Side-chain changes in a minibinder for dissimilatory sulfite reductase subunit gamma

The target was the gamma subunit of a bacterial dissimilatory-type sulfite reductase.

Target sequence: MPTLAVEGRSLELNEEGFLVVPETWDDAVAVALAKQEEQLEALTEEHWTVIRFIRQHFLDNQAAPMVRAVCKGTGVPLKRIYELFPSGPAKGACKLAGLPKPDGCV

Starting binder sequence: GPPTPEEEAEIQRFEKFFQKDMREIMRNESKQYKKNPKLKGYKVDPDKVARMSPKEFMEFMEKVFEESKEYLREVEEEDARAARAAQ

Modelled complex:
């Protein structure tokens, strides 16, 4: 069973690296996910701009934002999102924002 | 100067990954858009998208992004008016 160790906590991840209980997310969890699941040693201010936009949208709507809405709302171009999050907006940025696995096919 | 062979190979790997990832994202987003008819142009037949060439898909994406700009701008303006009215 995959887990994430964060400040003395052991949090459960699914087999794709997504946080099982989204409510346990905080900034320290995002940093730990970045290191363990995406091999990002640090999160820059530009990373946080995208992550916090996605997280807030999720809290407000109980759903991931559309990728177009992320680009528009953050001012970060789509291809720049892939540079910041090599696994992309869904499997990378949303994962680091502590969203559940994206809705859709299994 | 022009990209080295290693840089060119990395660009091509990125474009292949980008195409695959964005096709999956667009497919999943089109399912959500069935529930919200205001998102015209987001209705995407997954089988049609899967059959698009890379060039066709990029042109399709550009069209979808361009067509949605006005909608997103209108939503932002409505949200701003609602926020001011609630003050």

Every structure and every verdict on binding here came from computation, not measurement.

The first mutant was Glu29Asp. In the binder's first helix, Glu29 lay against target Met66, hydrogen-bonded to the backbone of Val67 and formed a salt bridge with Arg68. The change is instructive because it severely impaired predicted binding. No reliable complex emerged. Aspartate keeps the charge but is one methylene shorter, so it probably could not reach the same partners.

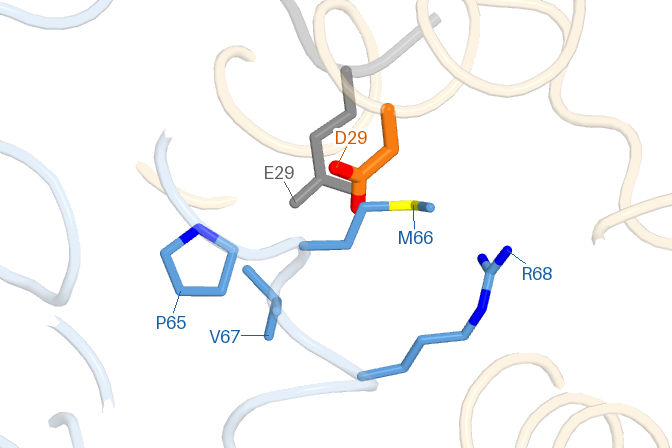
Glu29Asp, with the old side chain in gray, the new one in orange, and target Met66, Val67 and Arg68 in blue. These views use one predicted model apiece and draw its polar contacts as dashes; the text counts only contacts that most of the models share.

Tyr42Gln replaced a second-helix residue that rested on target Met66 and Arg68 and hydrogen-bonded to the latter. The computed result was a large loss of binding relative to the reference, still the starting design. The binder had no convincing placement, suggesting that glutamine's polar amide could not substitute for the ring's packing surface.

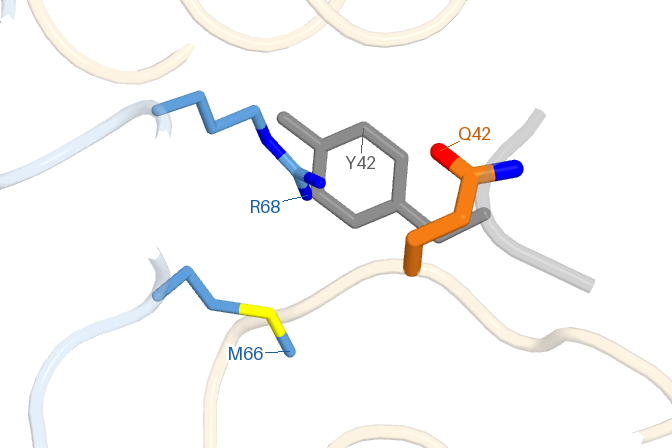
Tyr42Gln beside target Met66 and Arg68.

Phe14Ile altered a first-helix residue that leaned on target Tyr82. According to the prediction, it made the binder far worse at holding the target, with no dependable contacts to inspect. Isoleucine is also hydrophobic, so the size or flatness of the ring probably mattered.

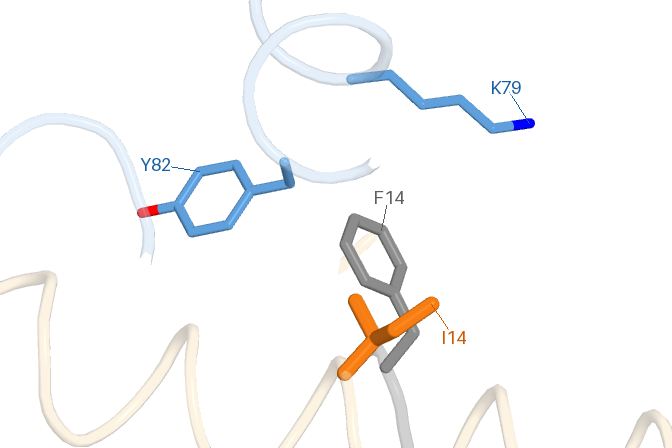
Phe14Ile near target Lys79 and Tyr82.

The next mutant combined Asp21Glu, Tyr42Lys, Lys48Leu and Phe65Leu. Binder Asp21 hydrogen-bonded to target Tyr82, Tyr42 met target Met66 and Arg68, and fourth-helix Phe65 covered target Arg68 and Leu78, while Lys48 had no lasting contact. This mutant was expected to bind far less tightly than the reference, and its docking was uncertain. Lysine beside target Arg68 may have been repelled, but no single change could be blamed.

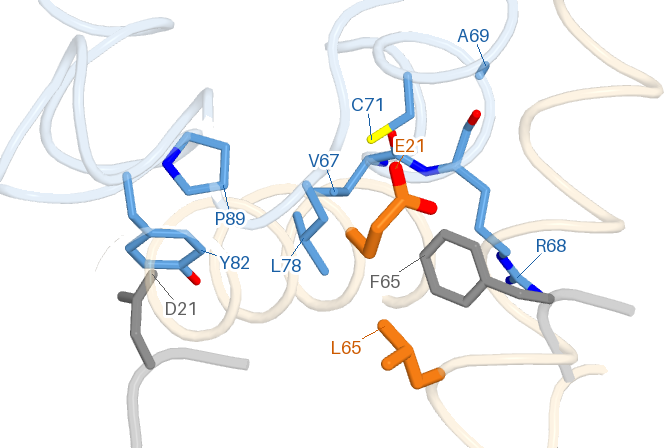
Asp21Glu and Phe65Leu laid onto the reference pose, with target Arg68, Leu78 and Tyr82.

Asp21Glu and Phe65Leu were then combined with Tyr42Ile and Phe60Tyr, altering the same three contact positions and one that did not steadily touch the target. The sequence containing them was modelled as binding much more loosely, again without a trustworthy complex. The two shared changes might have been responsible, but neither was tested alone.

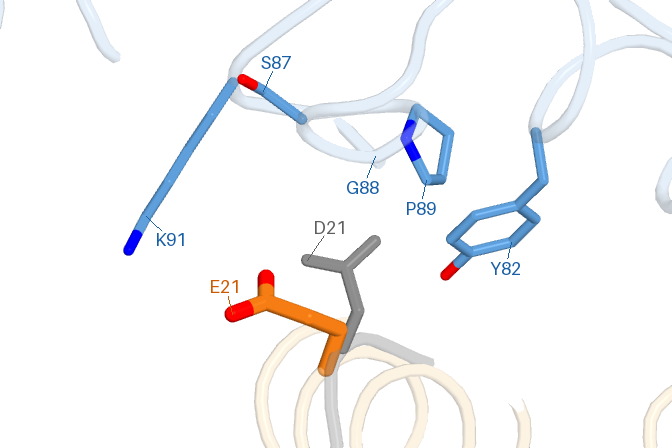
Asp21Glu near target Tyr82, Ser87 and Lys91.

Leu72Thr changed a fourth-helix residue that touched target Lys72. Taken alone, it was predicted to leave binding about as tight as in the reference, and it was not kept. Threonine still met the lysine, although binder Tyr33 lost contact with target Met66. A smaller, more polar side chain apparently sufficed here.

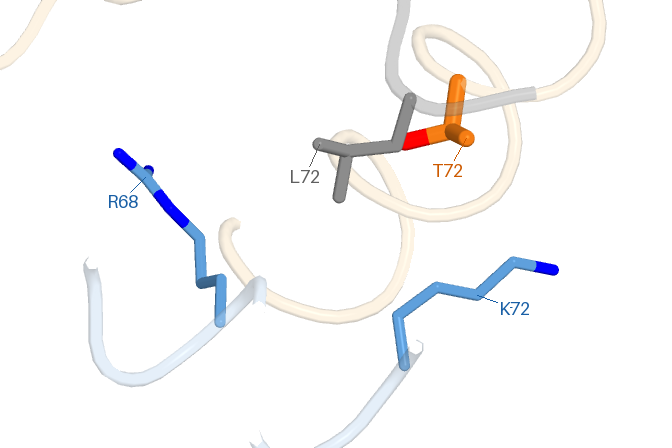
Leu72Thr beside target Arg68 and Lys72.

Glu15Asp, Glu24Gln, Ile25Val and Tyr33Val all fell in the first helix. Binder Glu15 had no steady partner, Glu24 paired with target Lys91, Ile25 nestled against target Val67, Pro89 and Ala90, and Tyr33 touched target Met66. The combination merits attention because it greatly weakened predicted binding. No binding mode was well defined, possibly because the two valines offered too little nonpolar surface.

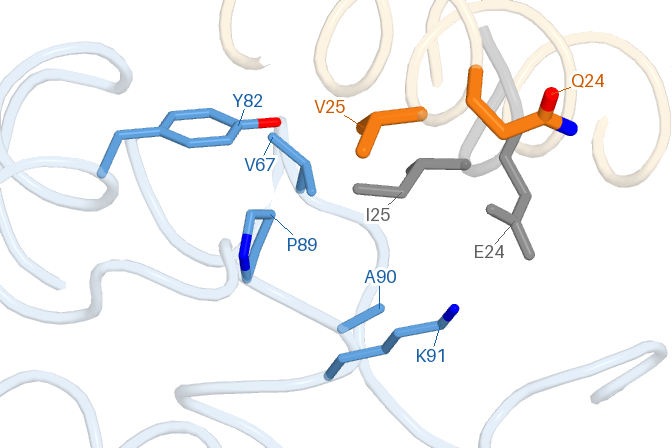
Ile25Val and Glu24Gln with target Val67, Pro89, Ala90 and Lys91.

Another mutant carried Phe14Ile, Phe18Ala, Asp21Pro and Glu24Asp. The first three positions gathered around target Tyr82, with Phe18 also reaching target Leu78 and Lys79, and the fourth supplied the bridge to target Lys91. When binding was computed, the result was a heavy loss, with no credible placement. Phe14Ile had been damaging alone, and removing another ring and putting proline within a helix probably added to the harm.

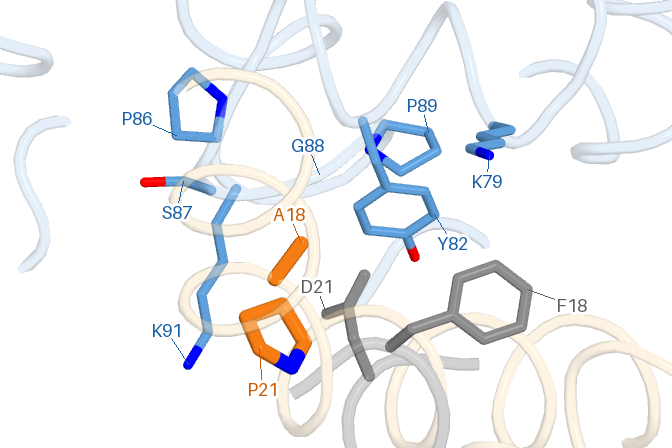
Asp21Pro and Phe18Ala near target Lys79, Tyr82 and Pro89.

Asn28Leu, Glu29Trp, Val64Glu and Glu76Gln came together. Binder Asn28 and Glu76 only grazed target Gly104 and Lys72, respectively, whereas Glu29 engaged target Met66 through Arg68 and Val64 lay against that arginine. By the prediction, this binder was much worse at holding the target, and its position was unresolved. Bulky tryptophan in place of a hydrogen-bonding carboxylate was one plausible cause.

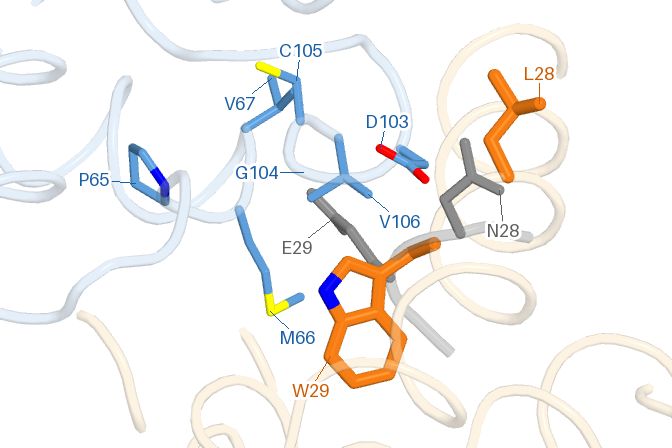
Glu29Trp and Asn28Leu with target Met66, Val67, Gly104 and Val106.

Lys43Leu changed a binder loop residue that had no persistent target contact. The mutant was expected to bind more tightly than the reference, and it became the new reference. Leu43 merely brushed target Arg68, so the contacts did not explain the gain. Removing a positive charge near that arginine, or steadying the loop, may have helped.

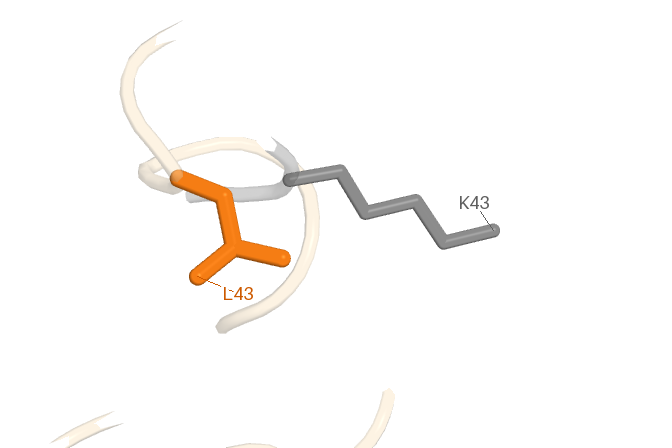
Lys43Leu with the earlier binder laid onto the new pose and no target residue near enough to draw.

On this background came Asp21Phe, Lys31Leu, Tyr33Trp and Arg73Trp. Binder Asp21 hydrogen-bonded to target Tyr82, Lys31 skimmed target Gly104, Tyr33 met target Met66, and Arg73 had no stable partner. The resulting sequence bound far more loosely in the prediction and found no clear seat. Losing the hydrogen bond and crowding target Tyr82 could have contributed.

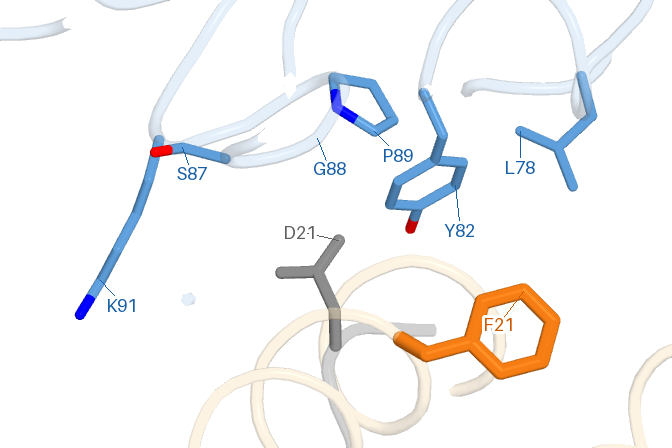
Asp21Phe near target Leu78, Tyr82 and Pro89.

Tyr42Leu replaced a residue that, in the current reference, lay against target Arg68 and made a backbone hydrogen bond with it. Taken alone, the change was predicted to tighten binding, and it joined Lys43Leu in the reference. Leucine kept both interactions and also reached target Met66. A backbone bond needs no particular side chain, and leucine probably supplied nonpolar packing that glutamine and lysine could not. Isoleucine had appeared only alongside other changes, so its own effect remained unknown.

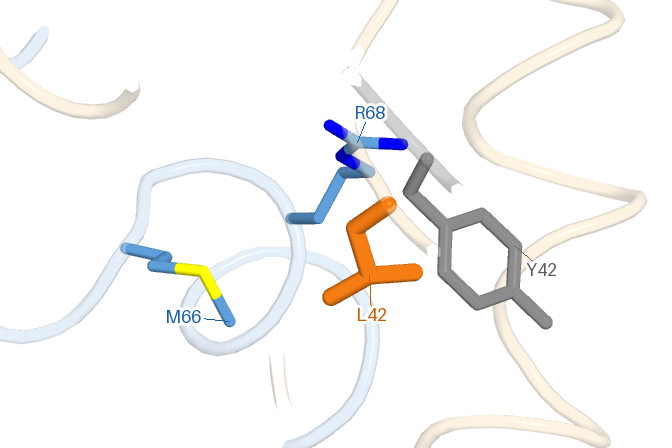
Tyr42Leu beside target Met66 and Arg68.

The next mutant held Gln32His, Lys40Arg, Gly41Pro and Phe65Tyr. Binder Gln32 lightly touched target Ala64, Lys40 and Gly41 made no steady contact, and Phe65 now sat against target Val67, Arg68, Cys71 and Leu78. The set is instructive because it improved predicted binding, and all four changes entered the reference. Tyr65 kept the same neighbors, His32 grazed target Met66, and Arg40 and Pro41 still lacked steady partners. Elsewhere, binder Phe14 gained contact with target Glu83, binder Glu62 met target Leu78 and hydrogen-bonded to its backbone, and binder Leu42 left target Met66. The binder may have settled differently, but no one change could be credited.

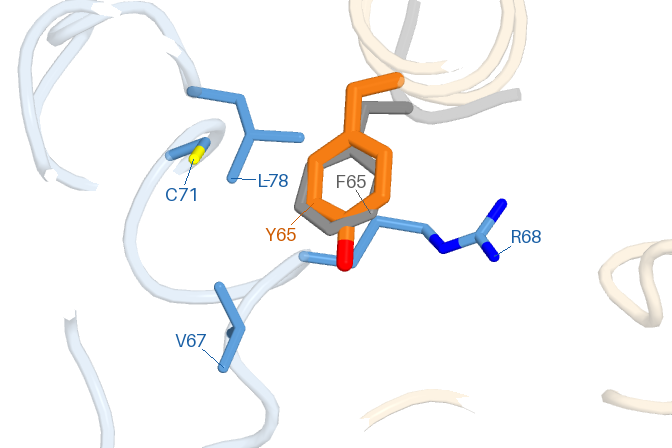
Phe65Tyr with target Val67, Arg68, Cys71 and Leu78.

Lys69Leu altered a fourth-helix residue lying along target Lys72. The computed result was roughly parity with the reference, so the change was not kept. Leucine touched target Cys71 as well as Lys72, and binder Ser68 gained packing against target Arg68, but binder Glu62 lost its hold on target Leu78 and Lys79. The added packing and lost hydrogen bonds may have cancelled out.

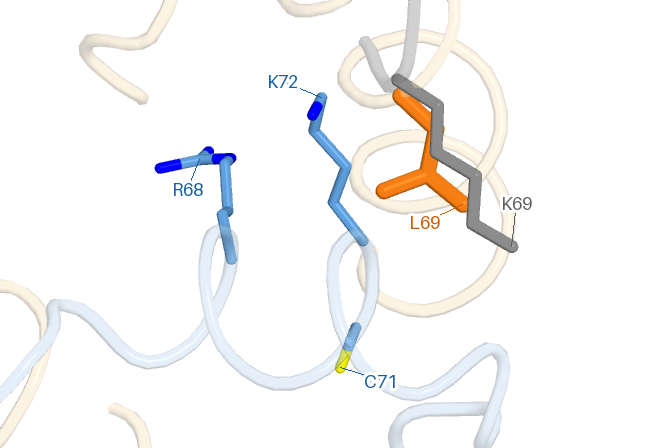
Lys69Leu near target Arg68, Cys71 and Lys72.

Phe17Glu, Ile25Ala, Leu42Lys and Ala86Gln were tried together. Binder Phe17 touched target Tyr82 and Ser87, Ile25 sat among target Val67, Pro89, Ala90 and Val106, Leu42 held target Arg68, and Ala86 had no regular contact. According to the prediction, they made the binder far worse at holding the target, leaving no reliable arrangement. Stripping three hydrophobic contacts at once was the likely cause.

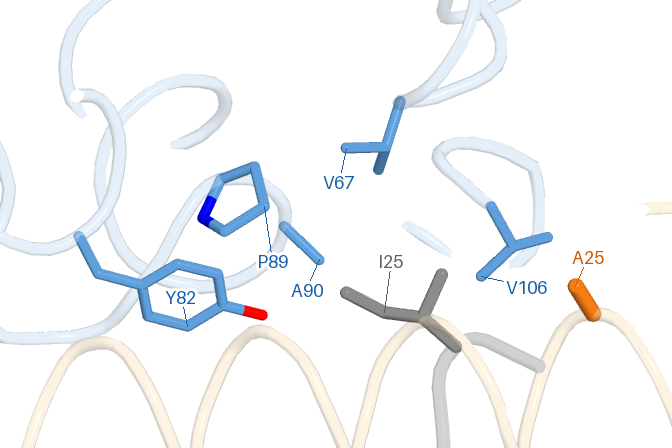
Ile25Ala laid onto the reference pose, with target Val67, Pro89, Ala90 and Val106.

Glu24Asp shortened the binder side chain that formed a salt bridge with target Lys91. The mutant was expected to bind about as well as the reference, which stayed unchanged. Aspartate scarcely reached the lysine, suggesting that this bridge contributed little.

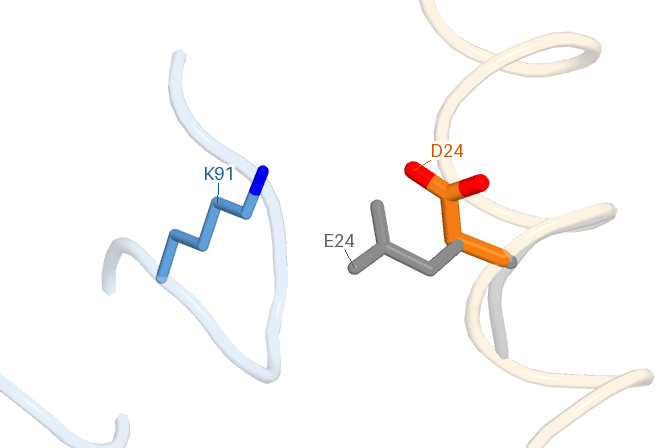
Glu24Asp beside target Lys91.

Another mutant joined Glu24Lys, Ile25Ala, Glu29Gln and Ser68His. Binder Glu24 paired with target Lys91, Ile25 occupied the patch around target Pro89, Glu29 by now only skimmed target Met66, Val67, Arg68 and Val106, and Ser68 hydrogen-bonded to target Arg68. This sequence was predicted to bind much more loosely, with no settled geometry. Both mutants containing Ile25Ala thus fared badly, although charge repulsion from target Lys91 could also have mattered here.

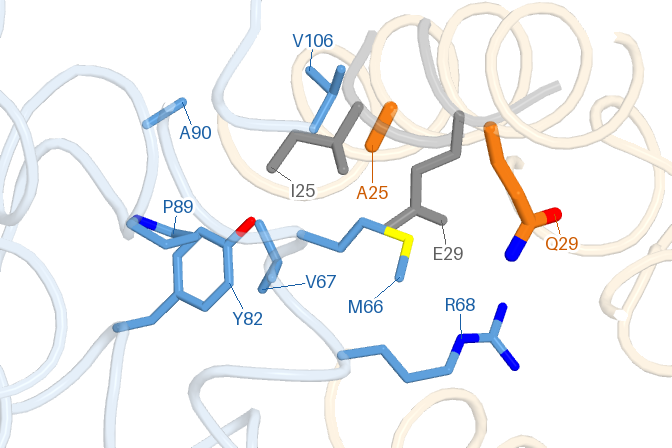
Ile25Ala and Glu29Gln laid onto the reference pose, with target Met66, Val67, Arg68 and Pro89.

The best design overall carried Gln32His, Lys40Arg, Gly41Pro, Tyr42Leu, Lys43Leu and Phe65Tyr. It was predicted to bind far better than the starting design, through a confidently modelled interface.

Final binder sequence: GPPTPEEEAEIQRFEKFFQKDMREIMRNESKHYKKNPKLRPLLVDPDKVARMSPKEFMEFMEKVYEESKEYLREVEEEDARAARAAQ

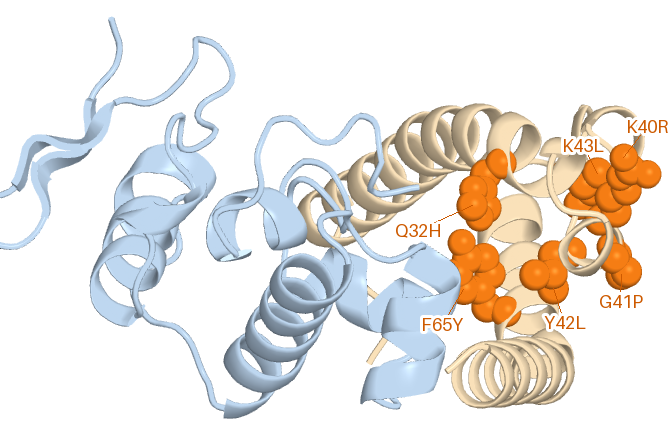
The whole final complex, with the target pale blue, the binder pale orange and the changed side chains as orange spheres.

The predictions favored a binder that surrounded target Tyr82 with aromatic rings at positions 14, 17 and 18, methionine at 22 and a hydrogen-bonding aspartate at 21, with Ile25 filling the neighboring nonpolar patch. Of these, only position 14 was tested alone. Near target Arg68, they favored leucines at binder positions 42 and 43 and a full-length glutamate at 29, and every improved design kept an aromatic ring at 65. Binder Glu62, Ser68 and Glu76 added polar contacts with the target's Leu78 and Lys79 backbone, Arg68 and Lys72, respectively, while binder positions 24, 69 and 72 each tolerated a substitution. The predictions argued against losing the ring at 14, shortening 29 or placing glutamine at 42 and, less certainly because the changes came in groups, against shrinking 25, replacing Asp21 or putting lysine at 42.